# Side-chain replacements in a nanobody against 4'-phosphopantetheinyl transferase

The target was 4'-phosphopantetheinyl transferase from Bacillales.

Target sequence: MCKSGLRLFALKIGQQLSQLEWDAFILNLPDEDCIRLMKYKHWKDRQRHLLGNLVVRWTIRRFTDEQQPVQFARNKAGRPYLIGSDSWNGDFNLSHSGDWLVVAFAEKGCVGIDIEKIGELNEEVMAYIMSQAEIKMIHQRPEIDRKCLFYELWTRKESIYKTGLFPNATPKSLDTVQVTNKFQKIYTHSFYVDPEHPVSISWNEGMPPDELTVLDRCLLV

Starting nanobody, numbered sequentially along the chain: EVQLVESGGGVVQPGGSLRLSCAASGFLFKNSFMSWVRQAPGKGPEWVSYIHFNPGTTRYADSVKGRFTISRDNSKNTLYLQMNSLRPEDTALYYCAKPLLPSDPDTFDLSSQGTLVTVSS

All structures and effects on binding were computed rather than measured, each verdict reflecting how a structure prediction model rated the interface.

## p.Phe53Pro

The first candidate, p.Phe53Pro in the binder's CDR2 loop, scored below the starting design. Phenylalanine had rested against target Tyr192, Asp194 and Pro195, whereas proline gave no reliable binding pose. Losing the broad aromatic surface or restricting the backbone could explain this.

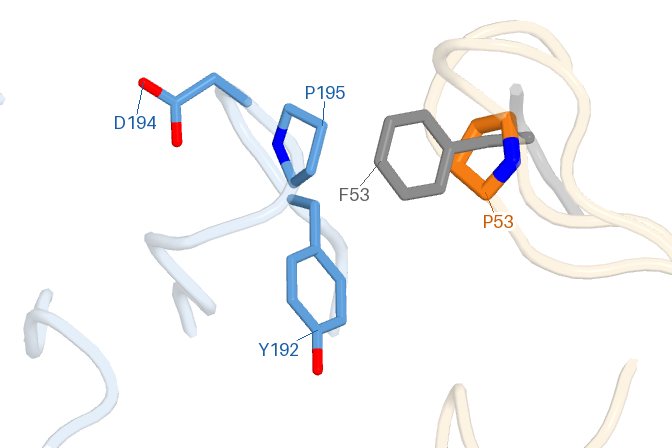
The p.Phe53Pro replacement, with the old side chain gray, the new one orange, and target Tyr192, Asp194 and Pro195 blue. Here and below, any dashes link polar atoms that lie close in one sampled model; some don't hold up in repeat predictions, and the text doesn't count them.

## p.Phe53Trp + p.Ser103Gln

Combining p.Phe53Trp + p.Ser103Gln made a poorer predicted binder than the start. Both side chains grew, one beside target Tyr192 and the other in CDR3, where serine had hydrogen-bonded to target Glu152. Crowding was plausible at either site, but the pose was uncertain and neither replacement could be singled out.

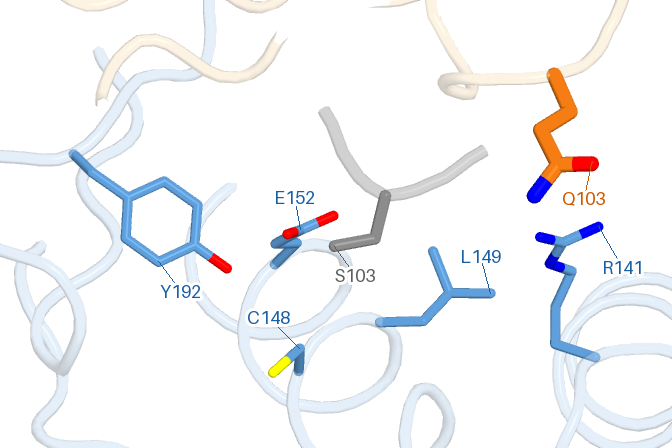
The p.Ser103Gln replacement, overlaid on the earlier pose, with target Arg141, Leu149 and Glu152.

## p.Arg59Lys + p.Asp109Gln

The pair p.Arg59Lys + p.Asp109Gln scored below the start. Binder Arg59, just past CDR2, had formed a salt bridge with target Asp145 despite the nearby positive charge of target Arg141. Asp109 in CDR3 had only grazed target Thr188 and His189. Lysine keeps arginine's charge but has less reach, which may have mattered, although the two effects were inseparable and no dependable pose emerged.

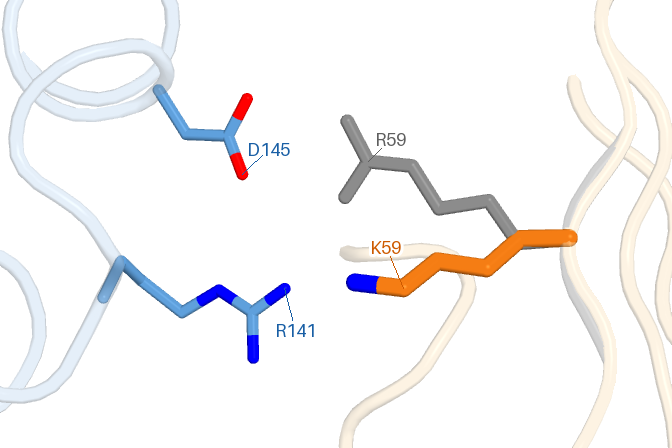
The p.Arg59Lys replacement, overlaid on the earlier pose, with target Arg141 and Asp145.

## p.Lys98His

At the base of CDR3, p.Lys98His gave a poorer predicted binder than the start. Lysine had merely brushed target His189 and Ser190, and the histidine candidate could not be placed reliably. Such slight contacts did not explain the decline.

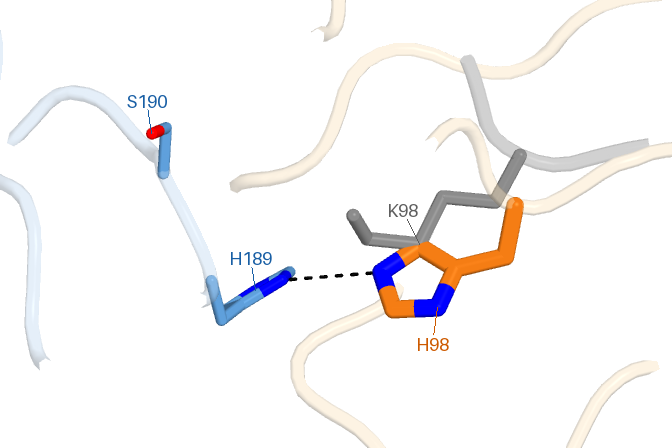
The p.Lys98His replacement beside target His189 and Ser190.

## p.Pro102Leu

With p.Pro102Leu in CDR3, the candidate scored below the start, which remained the running best. Proline had nestled against target Glu152, Ser190 and Tyr192, spanning a helix and a strand. Leucine left the pose unresolved, suggesting that this spot suited a compact ring that also constrained the loop.

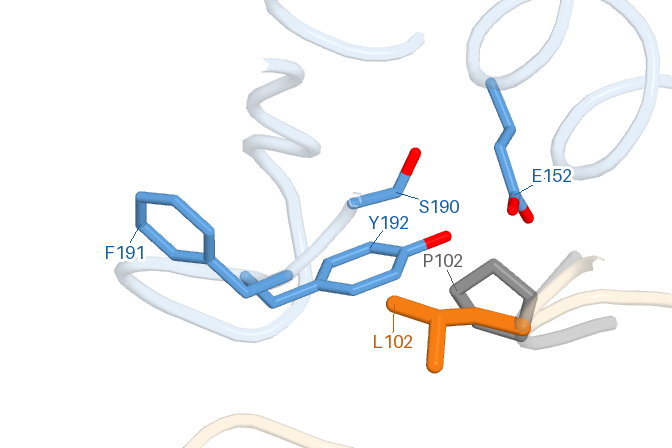
The p.Pro102Leu replacement among target Glu152, Ser190, Phe191 and Tyr192.

## p.Leu101Ile

The CDR3 replacement p.Leu101Ile scored far above the start and became the running best. Leucine had contacted the target's helical residues Met137, Leu149 and Leu153. Isoleucine kept Met137 and Leu153 and, in this model, met Arg156 instead of Leu149. Elsewhere, binder Asp104 gained contact with target Met137, and binder Glu1 took over from Val2 against target Met207.

Isoleucine is similarly hydrophobic but branches closer to the backbone. That shape may have seated the loop better against the helices.

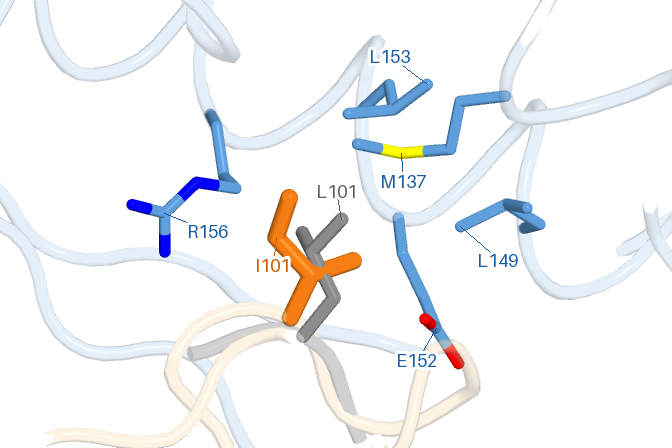
The p.Leu101Ile replacement among target Met137, Leu149, Leu153 and Arg156.

## p.Ser103Thr

Added to the Ile101 design, p.Ser103Thr scored far below the running best. Serine had touched target Leu149 and made both backbone and side-chain hydrogen bonds to target Glu152. Threonine retains a hydroxyl, yet no trustworthy pose resulted. Its extra methyl group may have disturbed the bonding geometry.

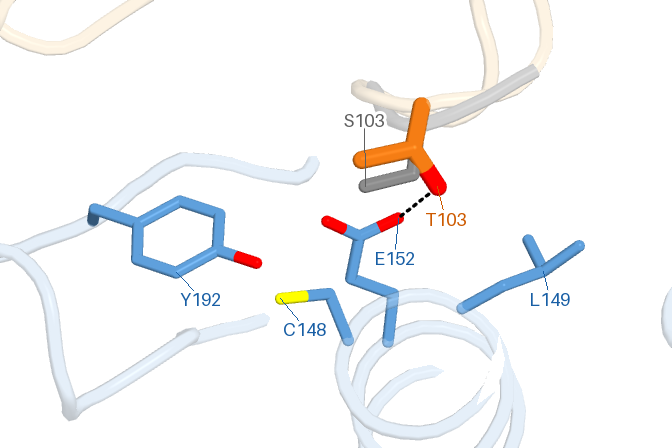
The p.Ser103Thr replacement near target Cys148, Leu149, Glu152 and Tyr192.

## p.Asp104Asn

One position along CDR3, p.Asp104Asn produced a better predicted binder and joined Ile101 in the running best. Both side chains lay against target Met137, while binder Ser103 gained a backbone hydrogen bond to target Arg141. Asparagine removes a negative charge with little change in size, which may have been easier to accommodate beside a nonpolar methionine.

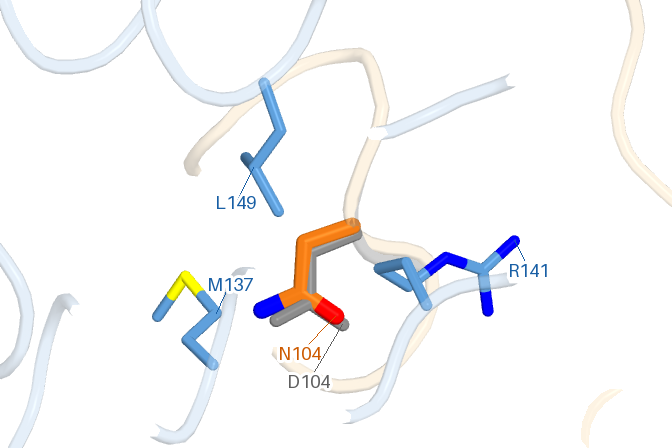
The p.Asp104Asn replacement with target Met137, Arg141 and Leu149.

## p.Phe33His + p.Pro55Gly

The candidate carrying p.Phe33His + p.Pro55Gly scored above the running best, and both replacements were carried forward. In CDR1, histidine preserved phenylalanine's packing against target Tyr192. At position 55 in CDR2, neither proline nor glycine made a lasting target contact. The backbone bond from binder Ser103 to target Arg141 disappeared.

These contacts did not explain the gain. A more polar ring or a more flexible CDR2 might have helped, but neither was tested alone.

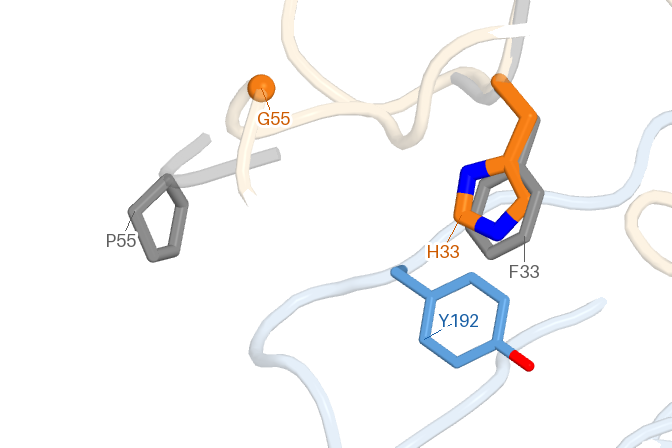
The p.Phe33His + p.Pro55Gly replacements with target Tyr192.

## p.Ile101Arg + p.Ser103Met

Together, p.Ile101Arg + p.Ser103Met made a far poorer predicted binder. In the running best, binder Ile101 touched target Met137, Leu149, Leu153 and Arg156. Arginine brought a positive charge to a position facing that largely hydrophobic patch, while methionine removed the hydroxyl that had bonded to target Glu152. Either could have accounted for the lack of a credible pose.

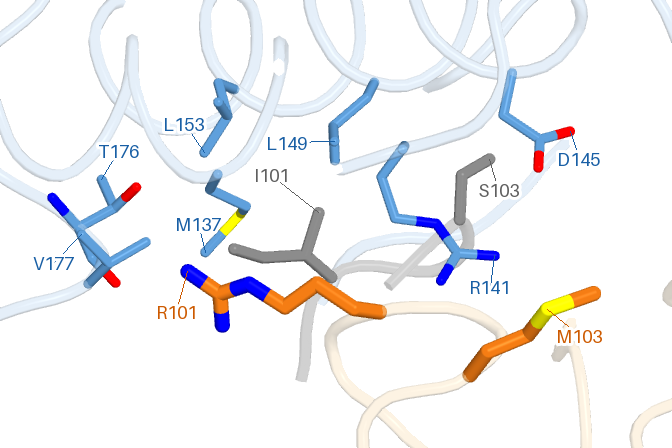
The p.Ile101Arg + p.Ser103Met replacements, overlaid on the earlier pose, with target Met137, Arg141, Leu149 and Leu153.

## p.Ser103Gly

The p.Ser103Gly candidate scored far below the running best. Glycine made backbone hydrogen bonds to target Arg141 and Glu152, but the side-chain bond to Glu152 was gone. Binder positions 101 and 103 both lost contact with target Leu149. Backbone bonding alone apparently could not substitute for serine's hydroxyl and packing.

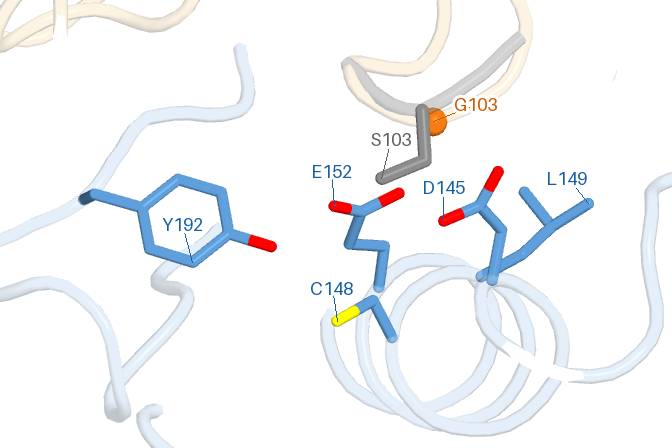
The p.Ser103Gly replacement near target Asp145, Cys148, Leu149 and Glu152.

## p.Phe27Lys + p.Pro105Asp

Introducing p.Phe27Lys + p.Pro105Asp gave a much poorer predicted binder than the running best. Phe27 in CDR1 had only skimmed target His189, Pro209 and Asp210, while Pro105 in CDR3 had leaned on target Arg141. Although both new charges looked complementary to their target neighbors, the pose was uncertain. Either original residue might have been supporting its loop's shape.

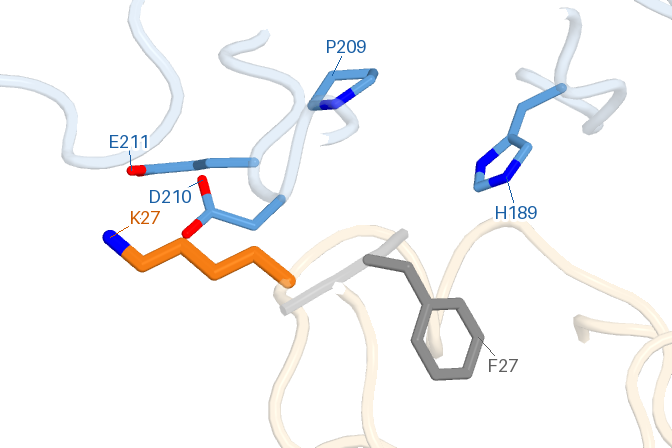
The p.Phe27Lys replacement, overlaid on the earlier pose, with target His189, Pro209, Asp210 and Glu211.

## p.Asn54Ile

In CDR2, p.Asn54Ile scored far below the running best. Asparagine had scarcely reached target Pro195, whereas isoleucine packed against it, so the contacts did not account for the loss. The polar residue may have suited the loop's turn better.

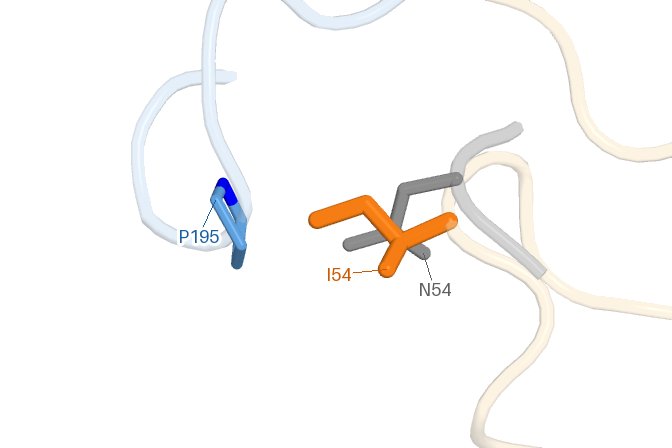
The p.Asn54Ile replacement beside target Pro195.

## p.Lys98Ser

With p.Lys98Ser, the nanobody was a far poorer predicted binder than the running best. Lysine's faint contact with target His189 and Ser190 vanished, and the pose shifted. Binder Ile101 lost target Leu149, and binder Pro102 lost target Glu152 and Ser190. Alongside the histidine result, this suggested that Lys98 helped position CDR3.

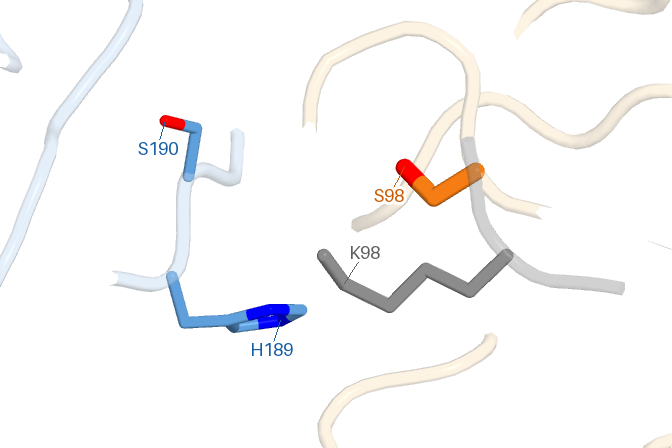
The p.Lys98Ser replacement beside target His189 and Ser190.

## p.Asn31Val + p.Ser103Gln

The combination p.Asn31Val + p.Ser103Gln scored far below the running best. Asn31 in CDR1 had lain against target Phe191 and bonded to the backbone of target Tyr192 through both its own backbone and its side chain. Valine cannot make that side-chain bond, and glutamine may have been too long to reproduce serine's bond to target Glu152. No reliable pose emerged, and the two effects could not be separated.

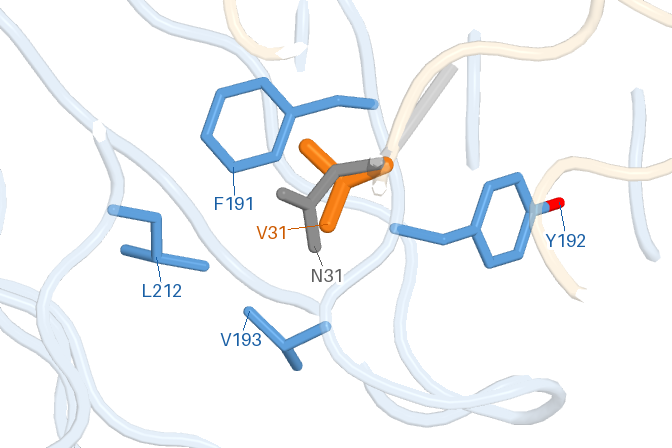
The p.Asn31Val replacement, overlaid on the earlier pose, with target Phe191, Tyr192, Val193 and Leu212.

## p.Ser103Thr with His33, Gly55 and Asn104

In this background, p.Ser103Thr was again a far poorer predicted binder than the running best. Threonine hydrogen-bonded to target Arg141, giving up serine's contacts with target Leu149 and Glu152. Binder Leu110 gained contact with target His189, but the new interactions apparently did not compensate.

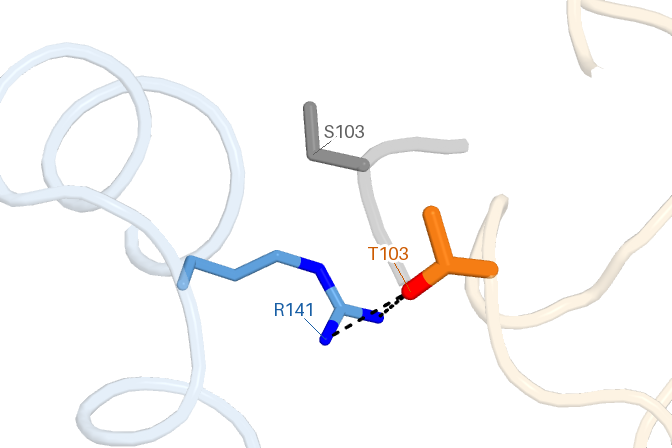
The p.Ser103Thr replacement beside target Arg141, with the old binder overlaid on the new pose.

## p.Pro102Lys

The p.Pro102Lys candidate scored far below the running best. Proline had fitted against target Glu152, Ser190 and Tyr192. Lysine could in principle pair with that glutamate, yet it yielded no convincing pose. As with leucine, a larger and more flexible residue seemed ill suited here.

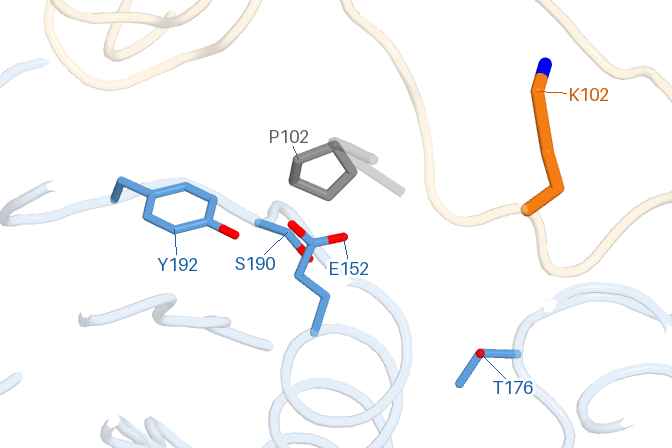
The p.Pro102Lys replacement, overlaid on the earlier pose, with target Glu152, Thr176, Ser190 and Tyr192.

## p.Phe33His + p.Pro55Gly + p.Leu101Ile + p.Asp104Asn

The best design overall carried these four replacements and scored far above the start, with a confidently predicted interface.

Final sequence: EVQLVESGGGVVQPGGSLRLSCAASGFLFKNSHMSWVRQAPGKGPEWVSYIHFNGGTTRYADSVKGRFTISRDNSKNTLYLQMNSLRPEDTALYYCAKPLIPSNPDTFDLSSQGTLVTVSS

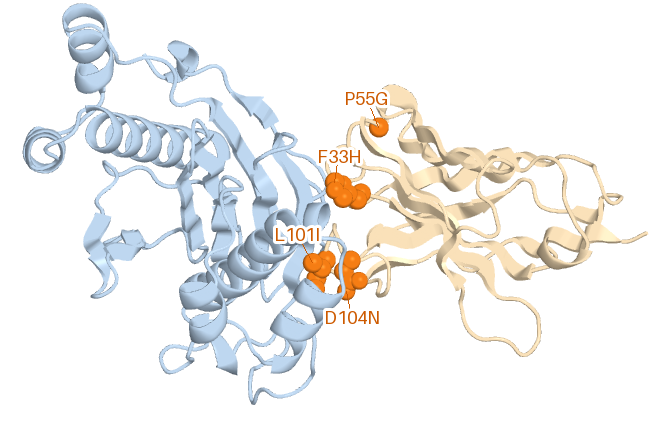
The whole final complex, with the target pale blue, the binder pale orange and side chains differing from the start as orange spheres.

## What the predictions favored

Against the target's helices, the predictions favored a closely fitted CDR3. Binder Leu100 engaged target Arg156, isoleucine suited the hydrophobic patch at position 101, and compact proline suited 102. Position 103 called for serine's small hydroxyl beside target Glu152, and 104 for neutral asparagine over aspartate beside target Met137.

Along the target's strand and adjoining loops, the preferred design kept binder Asn31 bonded to the backbone of target Tyr192, with the rings of binder His33 and Phe53 against that same residue. Binder Leu28, never varied, covered target Phe191 and Pro209 through Leu212. Elsewhere, binder Arg59 retained its salt bridge to target Asp145.

The predictions argued against resizing binder Ser103, replacing Pro102 with a longer side chain, or putting proline at 53. Added charges at 27, 101 and 105 also fared badly, though only in paired replacements. Binder Lys98 and Asn54 were best left alone despite their marginal contacts, so a residue that hardly touched the target was not necessarily free to change.